# A minibinder against a Pseudomonadota amino acid decarboxylase

The binder covers a surface formed by a helical stretch of the target, the strand and loop that follow it, and a patch farther along the chain. The target is an amino acid decarboxylase from Pseudomonadota, possibly just one domain of it. All structures and binding effects here come from computation, and none has been measured.

Target sequence: MALKQYGIEKFGRLIDQNIAQGHYFSGLIEAEPTLELTAPTSINIVCFRYRGDGLTAERQKALDTEIMLRLQEDGIAALSDTTVHGQHCLRVAINNHRTRRDDLDLLVRETVRLGQEISRPGVAG

Starting binder sequence: SGKFKEFFKPMSLEEVKEFQKNMIKEYEEALKEALSKPLKDYLKWLIRYNKKKIKKHPDNVDYLRELADIMLELFVEIMAVVEFHKALAQ

Co-folded model of the target and the binder:
Amino acid sequence: MALKQYGIEKFGRLIDQNIAQGHYFSGLIEAEPTLELTAPTSINIVCFRYRGDGLTAERQKALDTEIMLRLQEDGIAALSDTTVHGQHCLRVAINNHRTRRDDLDLLVRETVRLGQEISRPGVAG
Amino acid sequence: SGKFKEFFKPMSLEEVKEFQKNMIKEYEEALKEALSKPLKDYLKWLIRYNKKKIKKHPDNVDYLRELADIMLELFVEIMAVVEFHKALAQ
Repeated sequence: MALKQYGIEKFGRLIDQNIAQGHYFSGLIEAEPTLELTAPTSINIVCFRYRGDGLTAERQKALDTEIMLRLQEDGIAALSDTTVHGQHCLRVAINNHRTRRDDLDLLVRETVRLGQEISRPGVAG
Repeated sequence: SGKFKEFFKPMSLEEVKEFQKNMIKEYEEALKEALSKPLKDYLKWLIRYNKKKIKKHPDNVDYLRELADIMLELFVEIMAVVEFHKALAQ
């Protein structure tokens, strides 16, 4: 009976899906001028931040933290934060084979929208 | 602990650059061994990403040391997947 082999092959496909999704998400971030990757993407972990031109490190951290909290409140993503190269950033772990391209597209769009909204100085009137 | 770190002298700028050059060669060899399209595409992207960041920070030894640590950690994870894929292909 190849039940053990079947489980291993399914696990292999799930790993490949995680790799593909992490790479796809990294591409979306690299294409977005207001976002940047803060570390090389691992097999399933992507680290990035919203570019806060002219912000102090403390204000950059507050901006990214507020973005994270709003994404969590709106049910868009379960993510965490960390620090890489002395830079506060957001961390997304792709642990779920049900993650779809559309979910990642939405996550990028909402991250950009929230970053612009939170960092807006109130001159757009 | 912090005392253990004192026994290992940190790499100089030139040492870390040589280490990173060698790690990129190891990534290129892993790419040749990669059996899945997602893993191949990711490795190609990762090699380009690391080359770009090394070039962008040519004199920032603290940045390059941390990047080197990450490069090594990712290589270990990548080789686990490479070997897992080879085992599936048996």

The target's helical stretch, from Ile8 to Glu30, mixes hydrophobic side chains such as Phe11, Ile15 and Ile19 with polar ones such as Asp16 and His23. Its loop runs from Thr38 to Ile43, and the farther patch lies around its His85. The 90-residue binder meets these mainly with its third and fourth helices. Each trial makes substitutions in the binder and is compared with the incumbent, the best design up to that point.

## Trial 1: Pro36, Asn41 and Thr78

With proline in place of Ser36, asparagine in place of Asp41 and threonine in place of Ile78, the binder is predicted to bind much more weakly. The variant cannot be placed reliably on the target. Loop residue Ser36 donates a hydrogen bond to target Asp16, which proline cannot do, while Asp41 and Ile78 only graze target His23 and Ile43. The lost bond is a plausible cause, though no substitution is isolated.

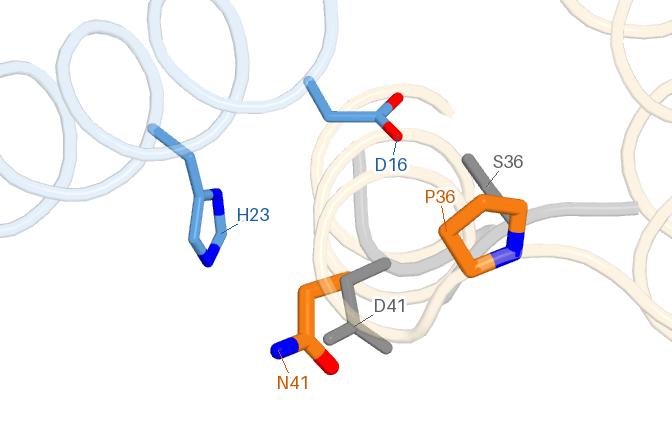
Proline in place of Ser36 and asparagine in place of Asp41 near target Asp16 and His23, with old side chains gray, new ones orange and target residues blue. The close-ups each come from a single predicted structure, whose polar contacts are dashed; some don't hold up in repeat predictions, and the text doesn't count them.

## Trial 2: Tyr88

Tyrosine in place of Leu88 leaves predicted binding essentially unchanged. Near the end of helix 4, leucine rests against target Ile8 and Glu9, whereas tyrosine keeps only Ile8. This edge position seems to have some latitude, but the incumbent stays.

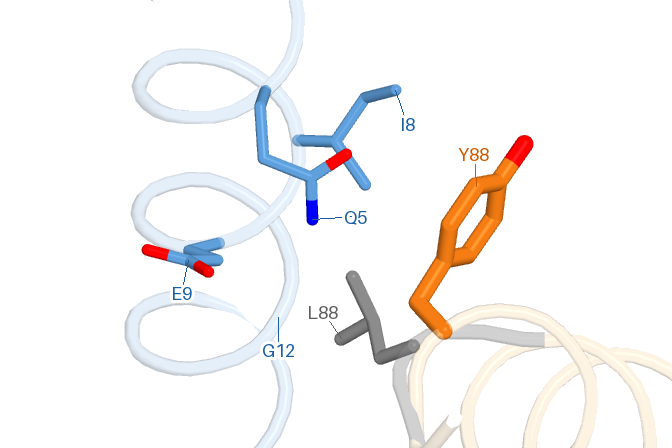
Tyrosine in place of Leu88, with target Gln5, Ile8, Glu9 and Gly12.

## Trial 3: Glu85

Glutamate in place of the binder's His85 has a strongly negative predicted effect. The histidine, on helix 4, hydrogen-bonds to target Asp16, and the variant has no dependable binding position. Replacing a donor with a carboxylate probably both removes the bond and sets two negative charges against each other.

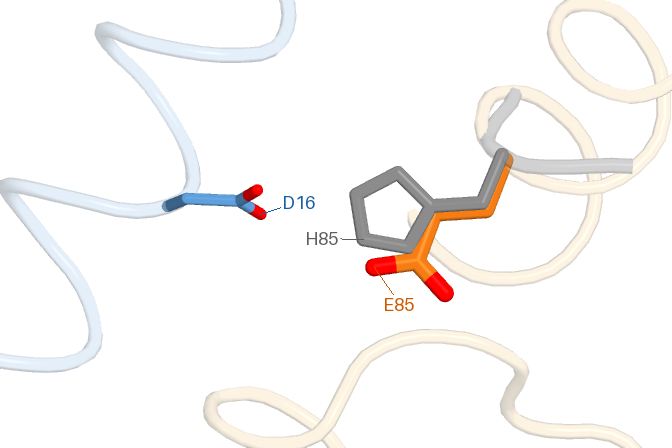
Glutamate in place of binder His85, with target Asp16.

## Trial 4: Asn36, Asp42 and Ile49

Asparagine in place of Ser36, aspartate in place of Tyr42 and isoleucine in place of Tyr49 give a design predicted to bind far more weakly. Its placement is uncertain. In the incumbent, Ser36 bonds to target Asp16. On helix 3, Tyr42 lies against target Ile19, Thr41 and Ser42 and bonds to the Thr41 backbone, while Tyr49 covers target Leu37, Ala39 and Pro40. Losing both rings and bringing a charge beside Ile19 may be too costly.

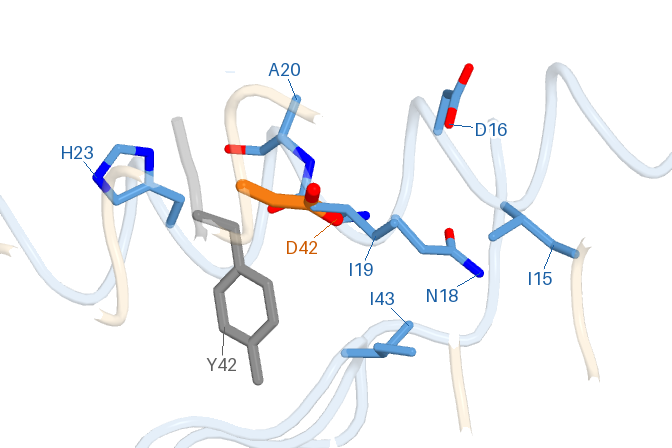
Aspartate in place of Tyr42, laid onto the incumbent's pose, with target Ile15, Asp16, Asn18, Ile19, Ala20, His23 and Ile43.

## Trial 5: Ile74

With isoleucine in place of Leu74, the binder is predicted to bind more tightly. Both side chains reach from helix 4 to target Pro40 and Ser42. The difference appears at binder Tyr42, which trades contact with target Ser42 for contact with Ile43 and a hydrogen bond to the Ile43 backbone. Isoleucine's shape may let the target loop settle better against that tyrosine. This design becomes the incumbent.

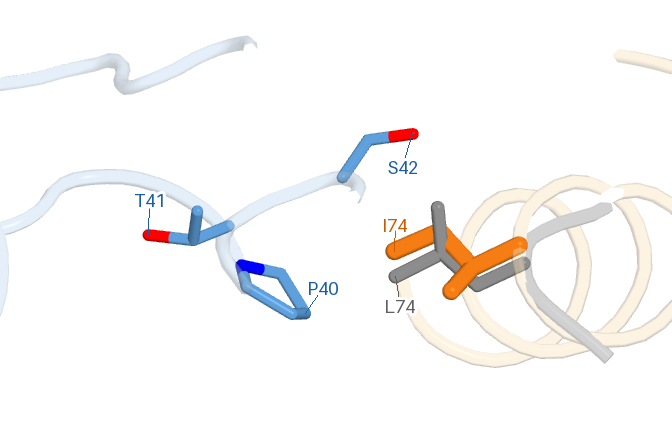
Isoleucine in place of Leu74, with target Pro40, Thr41 and Ser42.

## Trial 6: Ile42, Phe63 and Ser66

The predicted effect of isoleucine in place of Tyr42, phenylalanine in place of Tyr63 and serine in place of Glu66 is strongly negative. Ile42 touches target Ile19, His23 and Thr41, but loses Ile43 and both backbone hydrogen bonds. On helix 4, Phe63 still meets target His85, and Ser66 bonds to that histidine without glutamate's link to its backbone. New contacts from binder Pro38 to target Ala20 and binder Trp45 to target Pro40 apparently cannot compensate.

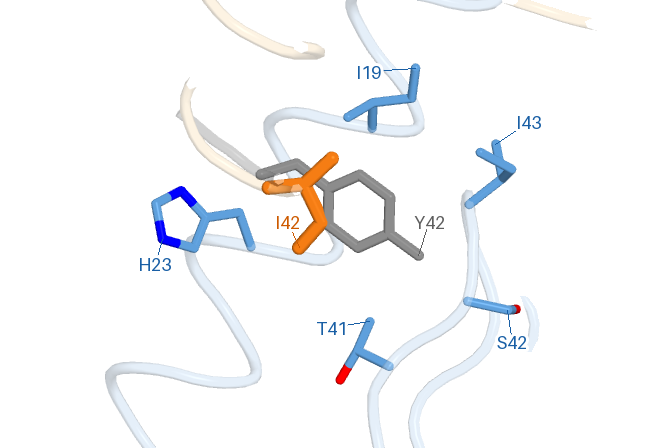
Isoleucine in place of Tyr42, with target Ile19, His23, Thr41, Ser42 and Ile43.

## Trial 7: Leu41, Ser66 and Ile77

A variant with leucine in place of Asp41, serine in place of Glu66 and isoleucine in place of Glu77 is predicted to bind much more weakly. Leu41, like aspartate, only brushes target His23. Ser66 again gives up the bond to the backbone of target His85 while bonding to the residue elsewhere. Ile77, on helix 4, exchanges a hydrogen bond to target Ser42 for contact with Ile43. Either polar loss could contribute.

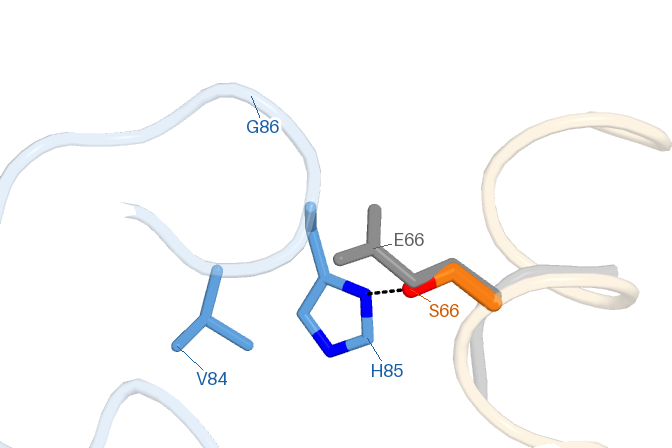
Serine in place of Glu66, with target Val84, His85 and Gly86.

## Trial 8: Pro39

Proline in place of Leu39 has a large negative predicted effect. Leucine sits against target Ile19 early in helix 3, and the variant has no trustworthy arrangement on the target. Proline probably removes that hydrophobic contact and, directly after binder Pro38, may distort the start of the helix.

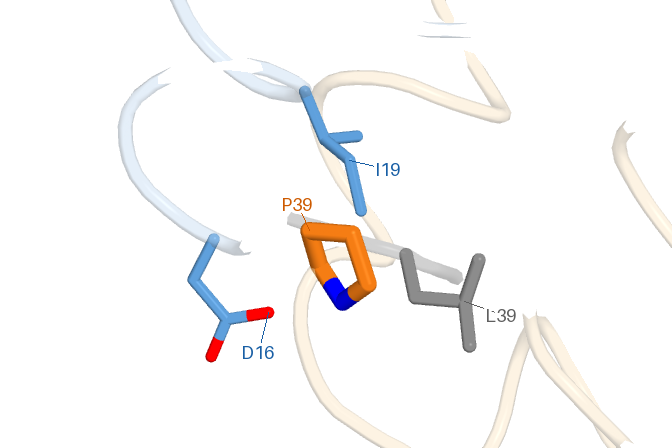
Proline in place of Leu39, laid onto the incumbent's pose, with target Asp16 and Ile19.

## Trial 9: Lys65, Leu74 and Pro77

With lysine in place of Arg65, leucine in place of Ile74 and proline in place of Glu77, weaker binding is predicted. Neither residue at position 65 engages the target consistently. Leu74 still meets target Pro40 and Ser42, but reverses the gain of trial 5. Pro77 loses the bond to target Ser42, hardly reaches Ile43 and may strain helix 4.

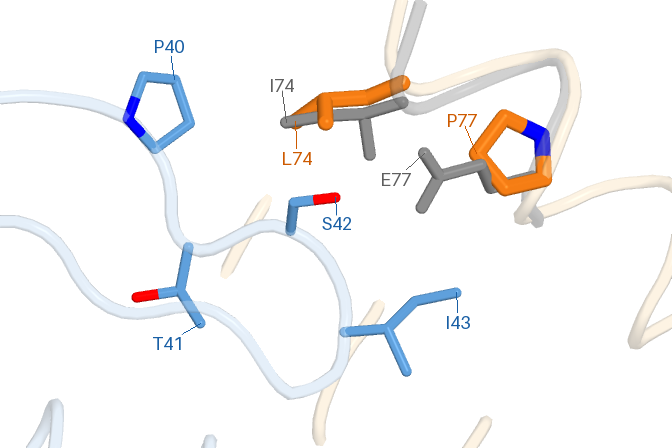
Leucine in place of Ile74 and proline in place of Glu77, with target Pro40, Thr41, Ser42 and Ile43.

## Trial 10: Trp63

Tryptophan in place of Tyr63 has a roughly neutral predicted effect. The larger ring stays against target His85 and adds a hydrogen bond to it. Either aromatic residue seems adequate here, and the incumbent keeps tyrosine.

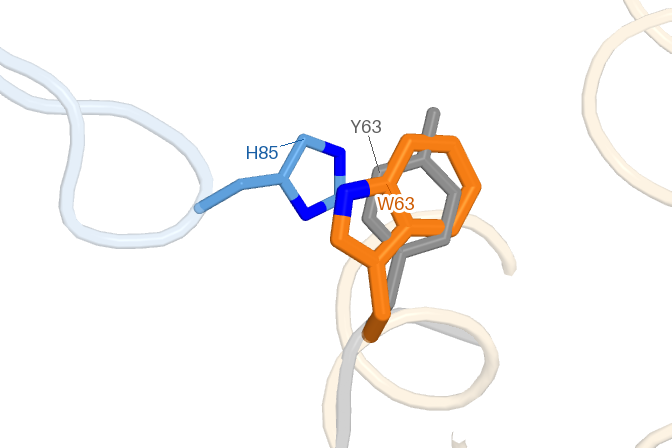
Tryptophan in place of Tyr63, with target His85.

## Trial 11: Phe42

The binder is predicted to bind more weakly with phenylalanine in place of Tyr42. The ring retains target Ile19, Thr41 and Ile43 and adds Ser42, but the hydrogen bonds to the Thr41 and Ile43 backbone disappear. Since only a hydroxyl is removed, those bonds very likely contribute something that ring contact cannot replace.

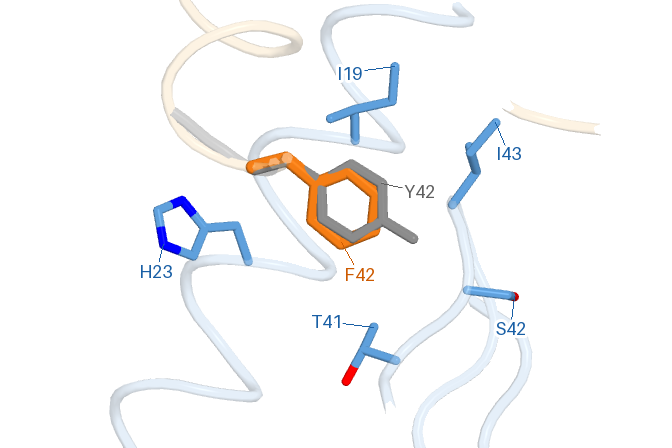
Phenylalanine in place of Tyr42, with target Ile19, His23, Thr41, Ser42 and Ile43.

## Trial 12: Val46, Val70 and Ile81

Together, valine in place of Leu46, valine in place of Ile70 and isoleucine in place of Val81 have a strongly negative predicted effect. Position 46, on helix 3, remains at the fringe of target Pro40 and Thr41. On helix 4, Val70 keeps target Pro40, and Ile81 extends from target Ile15 to Ile19 and Ile43. The contacts do not explain the decline, though crowding or looser packing within the binder is possible.

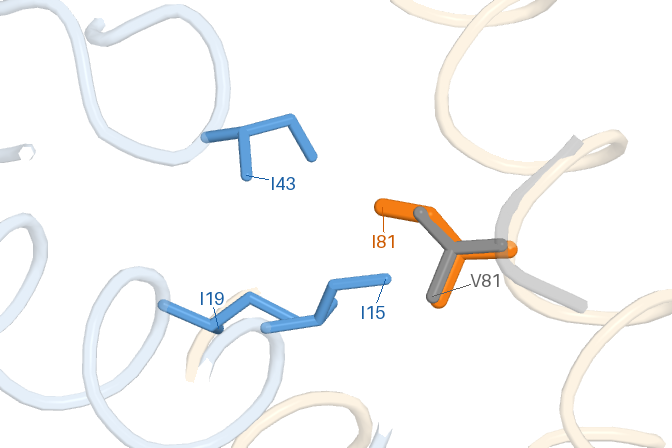
Isoleucine in place of Val81, with target Ile15, Ile19 and Ile43.

## Trial 13: Thr41

For threonine in place of Asp41, the predicted effect is negative. This helix 3 position now sits more firmly against target His23, but neighbouring Tyr42 regains contact with target Ser42 and loses its bond to the Ile43 backbone. That nearly reverses the shift in trial 5, again suggesting that the tyrosine's exact seating matters.

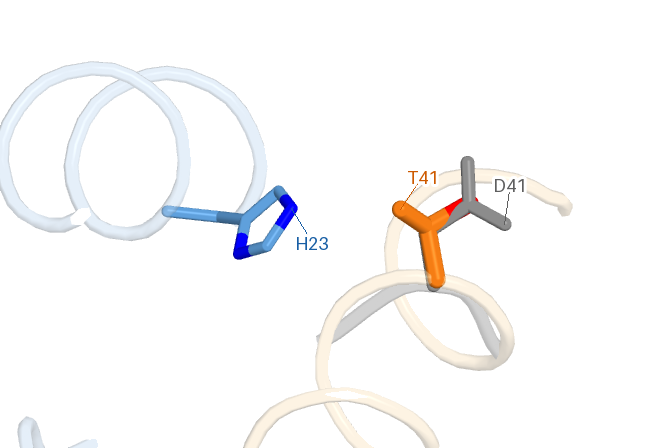
Threonine in place of Asp41, with target His23.

## Trial 14: Val67

Valine in place of Leu67 is predicted to make the binder bind far more weakly. Leucine reaches from helix 4 to target Pro40, while valine makes no lasting contact. Binder Tyr63 also loses target His85, and binder Glu66 loses its bond to that residue's backbone. The spreading losses suggest that valine, which branches close to the backbone, disturbs this part of the helix.

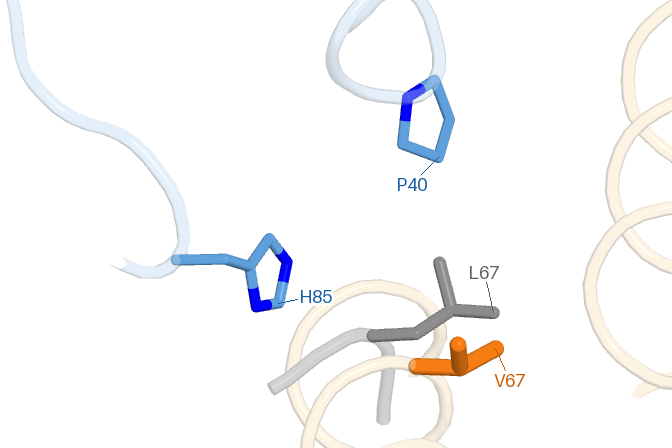
Valine in place of Leu67, with target Pro40 and His85.

## Trial 15: Met46, Trp63 and Gln84

Methionine in place of Leu46, tryptophan in place of Tyr63 and glutamine in place of Phe84 yield a design predicted to bind more weakly. Met46 gains firmer contact with target Pro40, and Trp63, neutral on its own, again bonds to target His85. Late in helix 4, Phe84 spans target Ile8, Phe11, Gly12 and Ile15, of which glutamine retains only Phe11. Uncovering that hydrophobic patch is the likeliest cost, although Met46 is not tested separately.

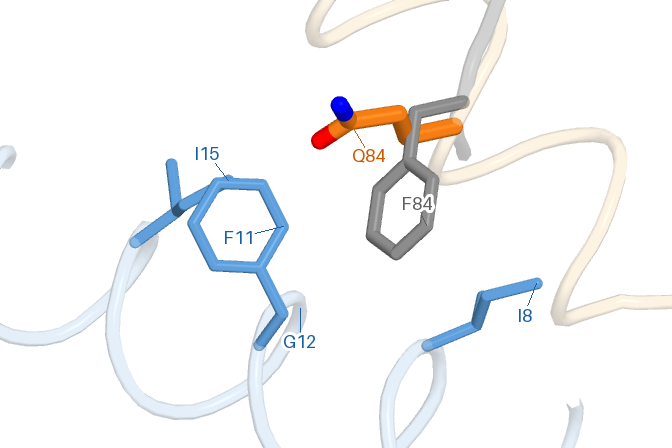
Glutamine in place of Phe84, with target Ile8, Phe11, Gly12 and Ile15.

## Trial 16: Gly38, Met74 and Asn88

Much weaker binding is predicted with glycine in place of Pro38, methionine in place of Ile74 and asparagine in place of Leu88. No reliable complex emerges. In the incumbent, Pro38 meets target Asp16 and Ile19, Ile74 meets target Pro40 and Ser42, and Leu88 meets target Ile8 and Glu9. Added flexibility and lost hydrophobic surface could both matter, but the shares cannot be separated.

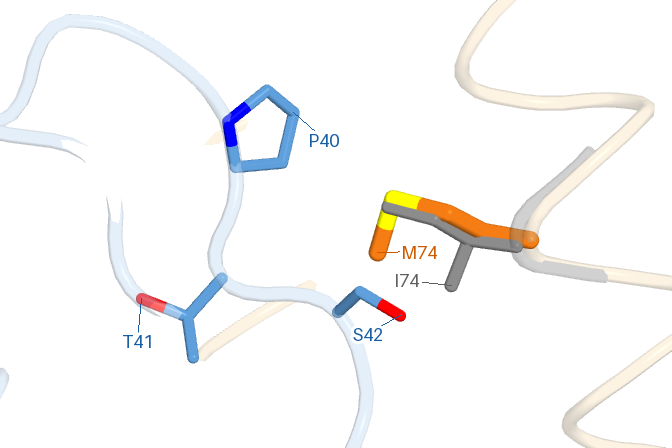
Methionine in place of Ile74, with target Pro40, Thr41 and Ser42.

## Trial 17: Met7, Asn75 and Lys77

With methionine in place of Phe7, asparagine in place of Phe75 and lysine in place of Glu77, the predicted effect is positive. Positions 7 and 75, on helices 1 and 4, make no consistent target contact before or after. Lys77 keeps the hydrogen bond to target Ser42 and adds contact with Ile43, as suits a long chain with a polar tip. Binder Pro38, Trp45 and Glu66 also gain target Ala20, Pro40 and Val84, respectively.

Lysine offers the most direct explanation, but the other substitutions could help by adjusting the binder's fold. All three pass into the new incumbent.

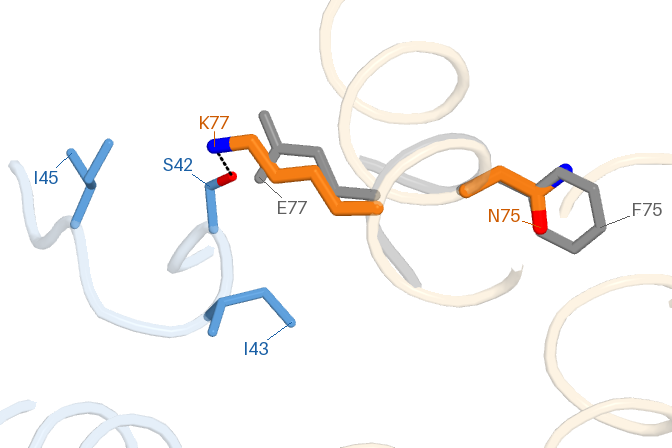
Lysine in place of Glu77 and asparagine in place of Phe75, with target Ser42, Ile43 and Ile45.

## Trial 18: Ala67

Alanine in place of Leu67 makes little difference to predicted binding, so leucine stays. Alanine loses target Pro40 and only skims target His85. The Pro40 contact alone is therefore unlikely to explain valine's result in trial 14. Alanine and leucine both suit helices better than valine, which fits the two outcomes, although the incumbent differs between them.

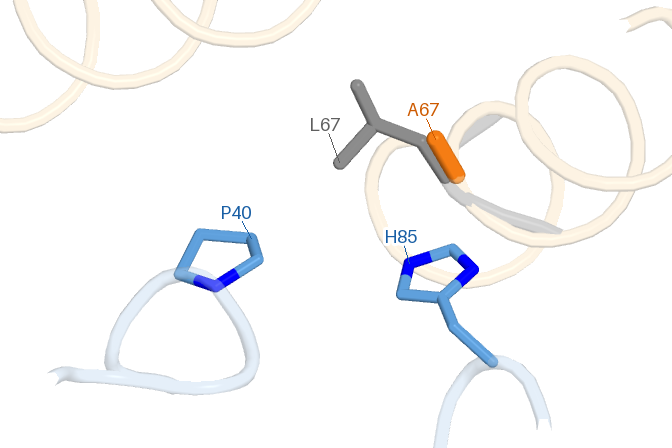
Alanine in place of Leu67, with target Pro40 and His85.

## Trial 19: Ser39, Ala41 and Ala66

Serine in place of Leu39, alanine in place of Asp41 and alanine in place of Glu66 have a large negative predicted effect. The variant's position on the target is unresolved. The smaller side chains would be expected to give up Leu39's contact with target Ile19, Asp41's slight touch on target His23, and Glu66's hold on target Val84 and His85. Weakening separate parts of the interface at once may account for the result.

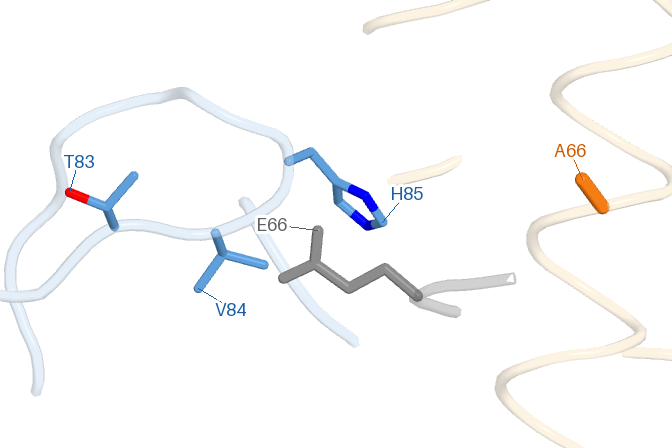
Alanine in place of Glu66, laid onto the incumbent's pose, with target Thr83, Val84 and His85.

## The resulting design

The best design overall comes from trial 17. It carries methionine in place of Phe7, isoleucine in place of Leu74, asparagine in place of Phe75 and lysine in place of Glu77. It is predicted to bind much more tightly than the starting binder, and its interface is modelled with confidence.

Final binder sequence: SGKFKEMFKPMSLEEVKEFQKNMIKEYEEALKEALSKPLKDYLKWLIRYNKKKIKKHPDNVDYLRELADIMLEINVKIMAVVEFHKALAQ

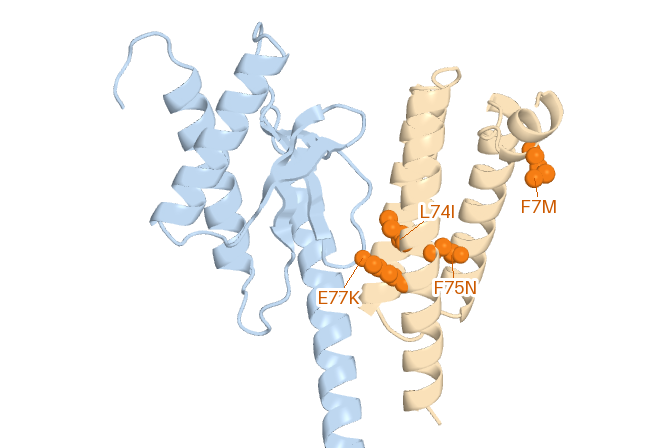
The whole final complex, with the target pale blue, the binder pale orange and the side chains that differ from the start as orange spheres.

## What this target wants from a binder

At the target's Pro40 to Ile43 loop, the predictions favor hydrophobic cover combined with hydrogen bonds. Binder position 42 does best as tyrosine, whose hydroxyl can reach the loop backbone, and position 74 does better as isoleucine than leucine. Lys77 offers both kinds of contact, though its benefit is seen only in combination. Binder Tyr49 and Ile70 also cover target Pro40, as does Trp45, which is never varied and bonds to target Glu30.

Along the target's helical stretch, the favored design sets hydrogen-bond donors, Ser36 and His85, against target Asp16. It places Pro38 and Leu39 against target Ile19, Val81 against target Ile15, and a large hydrophobic ring, Phe84, over the patch around target Phe11. Beside target His85, it uses tyrosine or tryptophan at binder position 63 and keeps Glu66. Binder position 88 tolerates tyrosine, and position 67 tolerates alanine.

The predictions argue against a negative charge facing target Asp16, against removing the hydroxyl of binder Tyr42, and against proline at binder position 39, threonine at 41 or valine at 67. Extra contacts alone do not ensure tighter predicted binding, particularly when they come at the expense of hydrogen bonds to the target's backbone.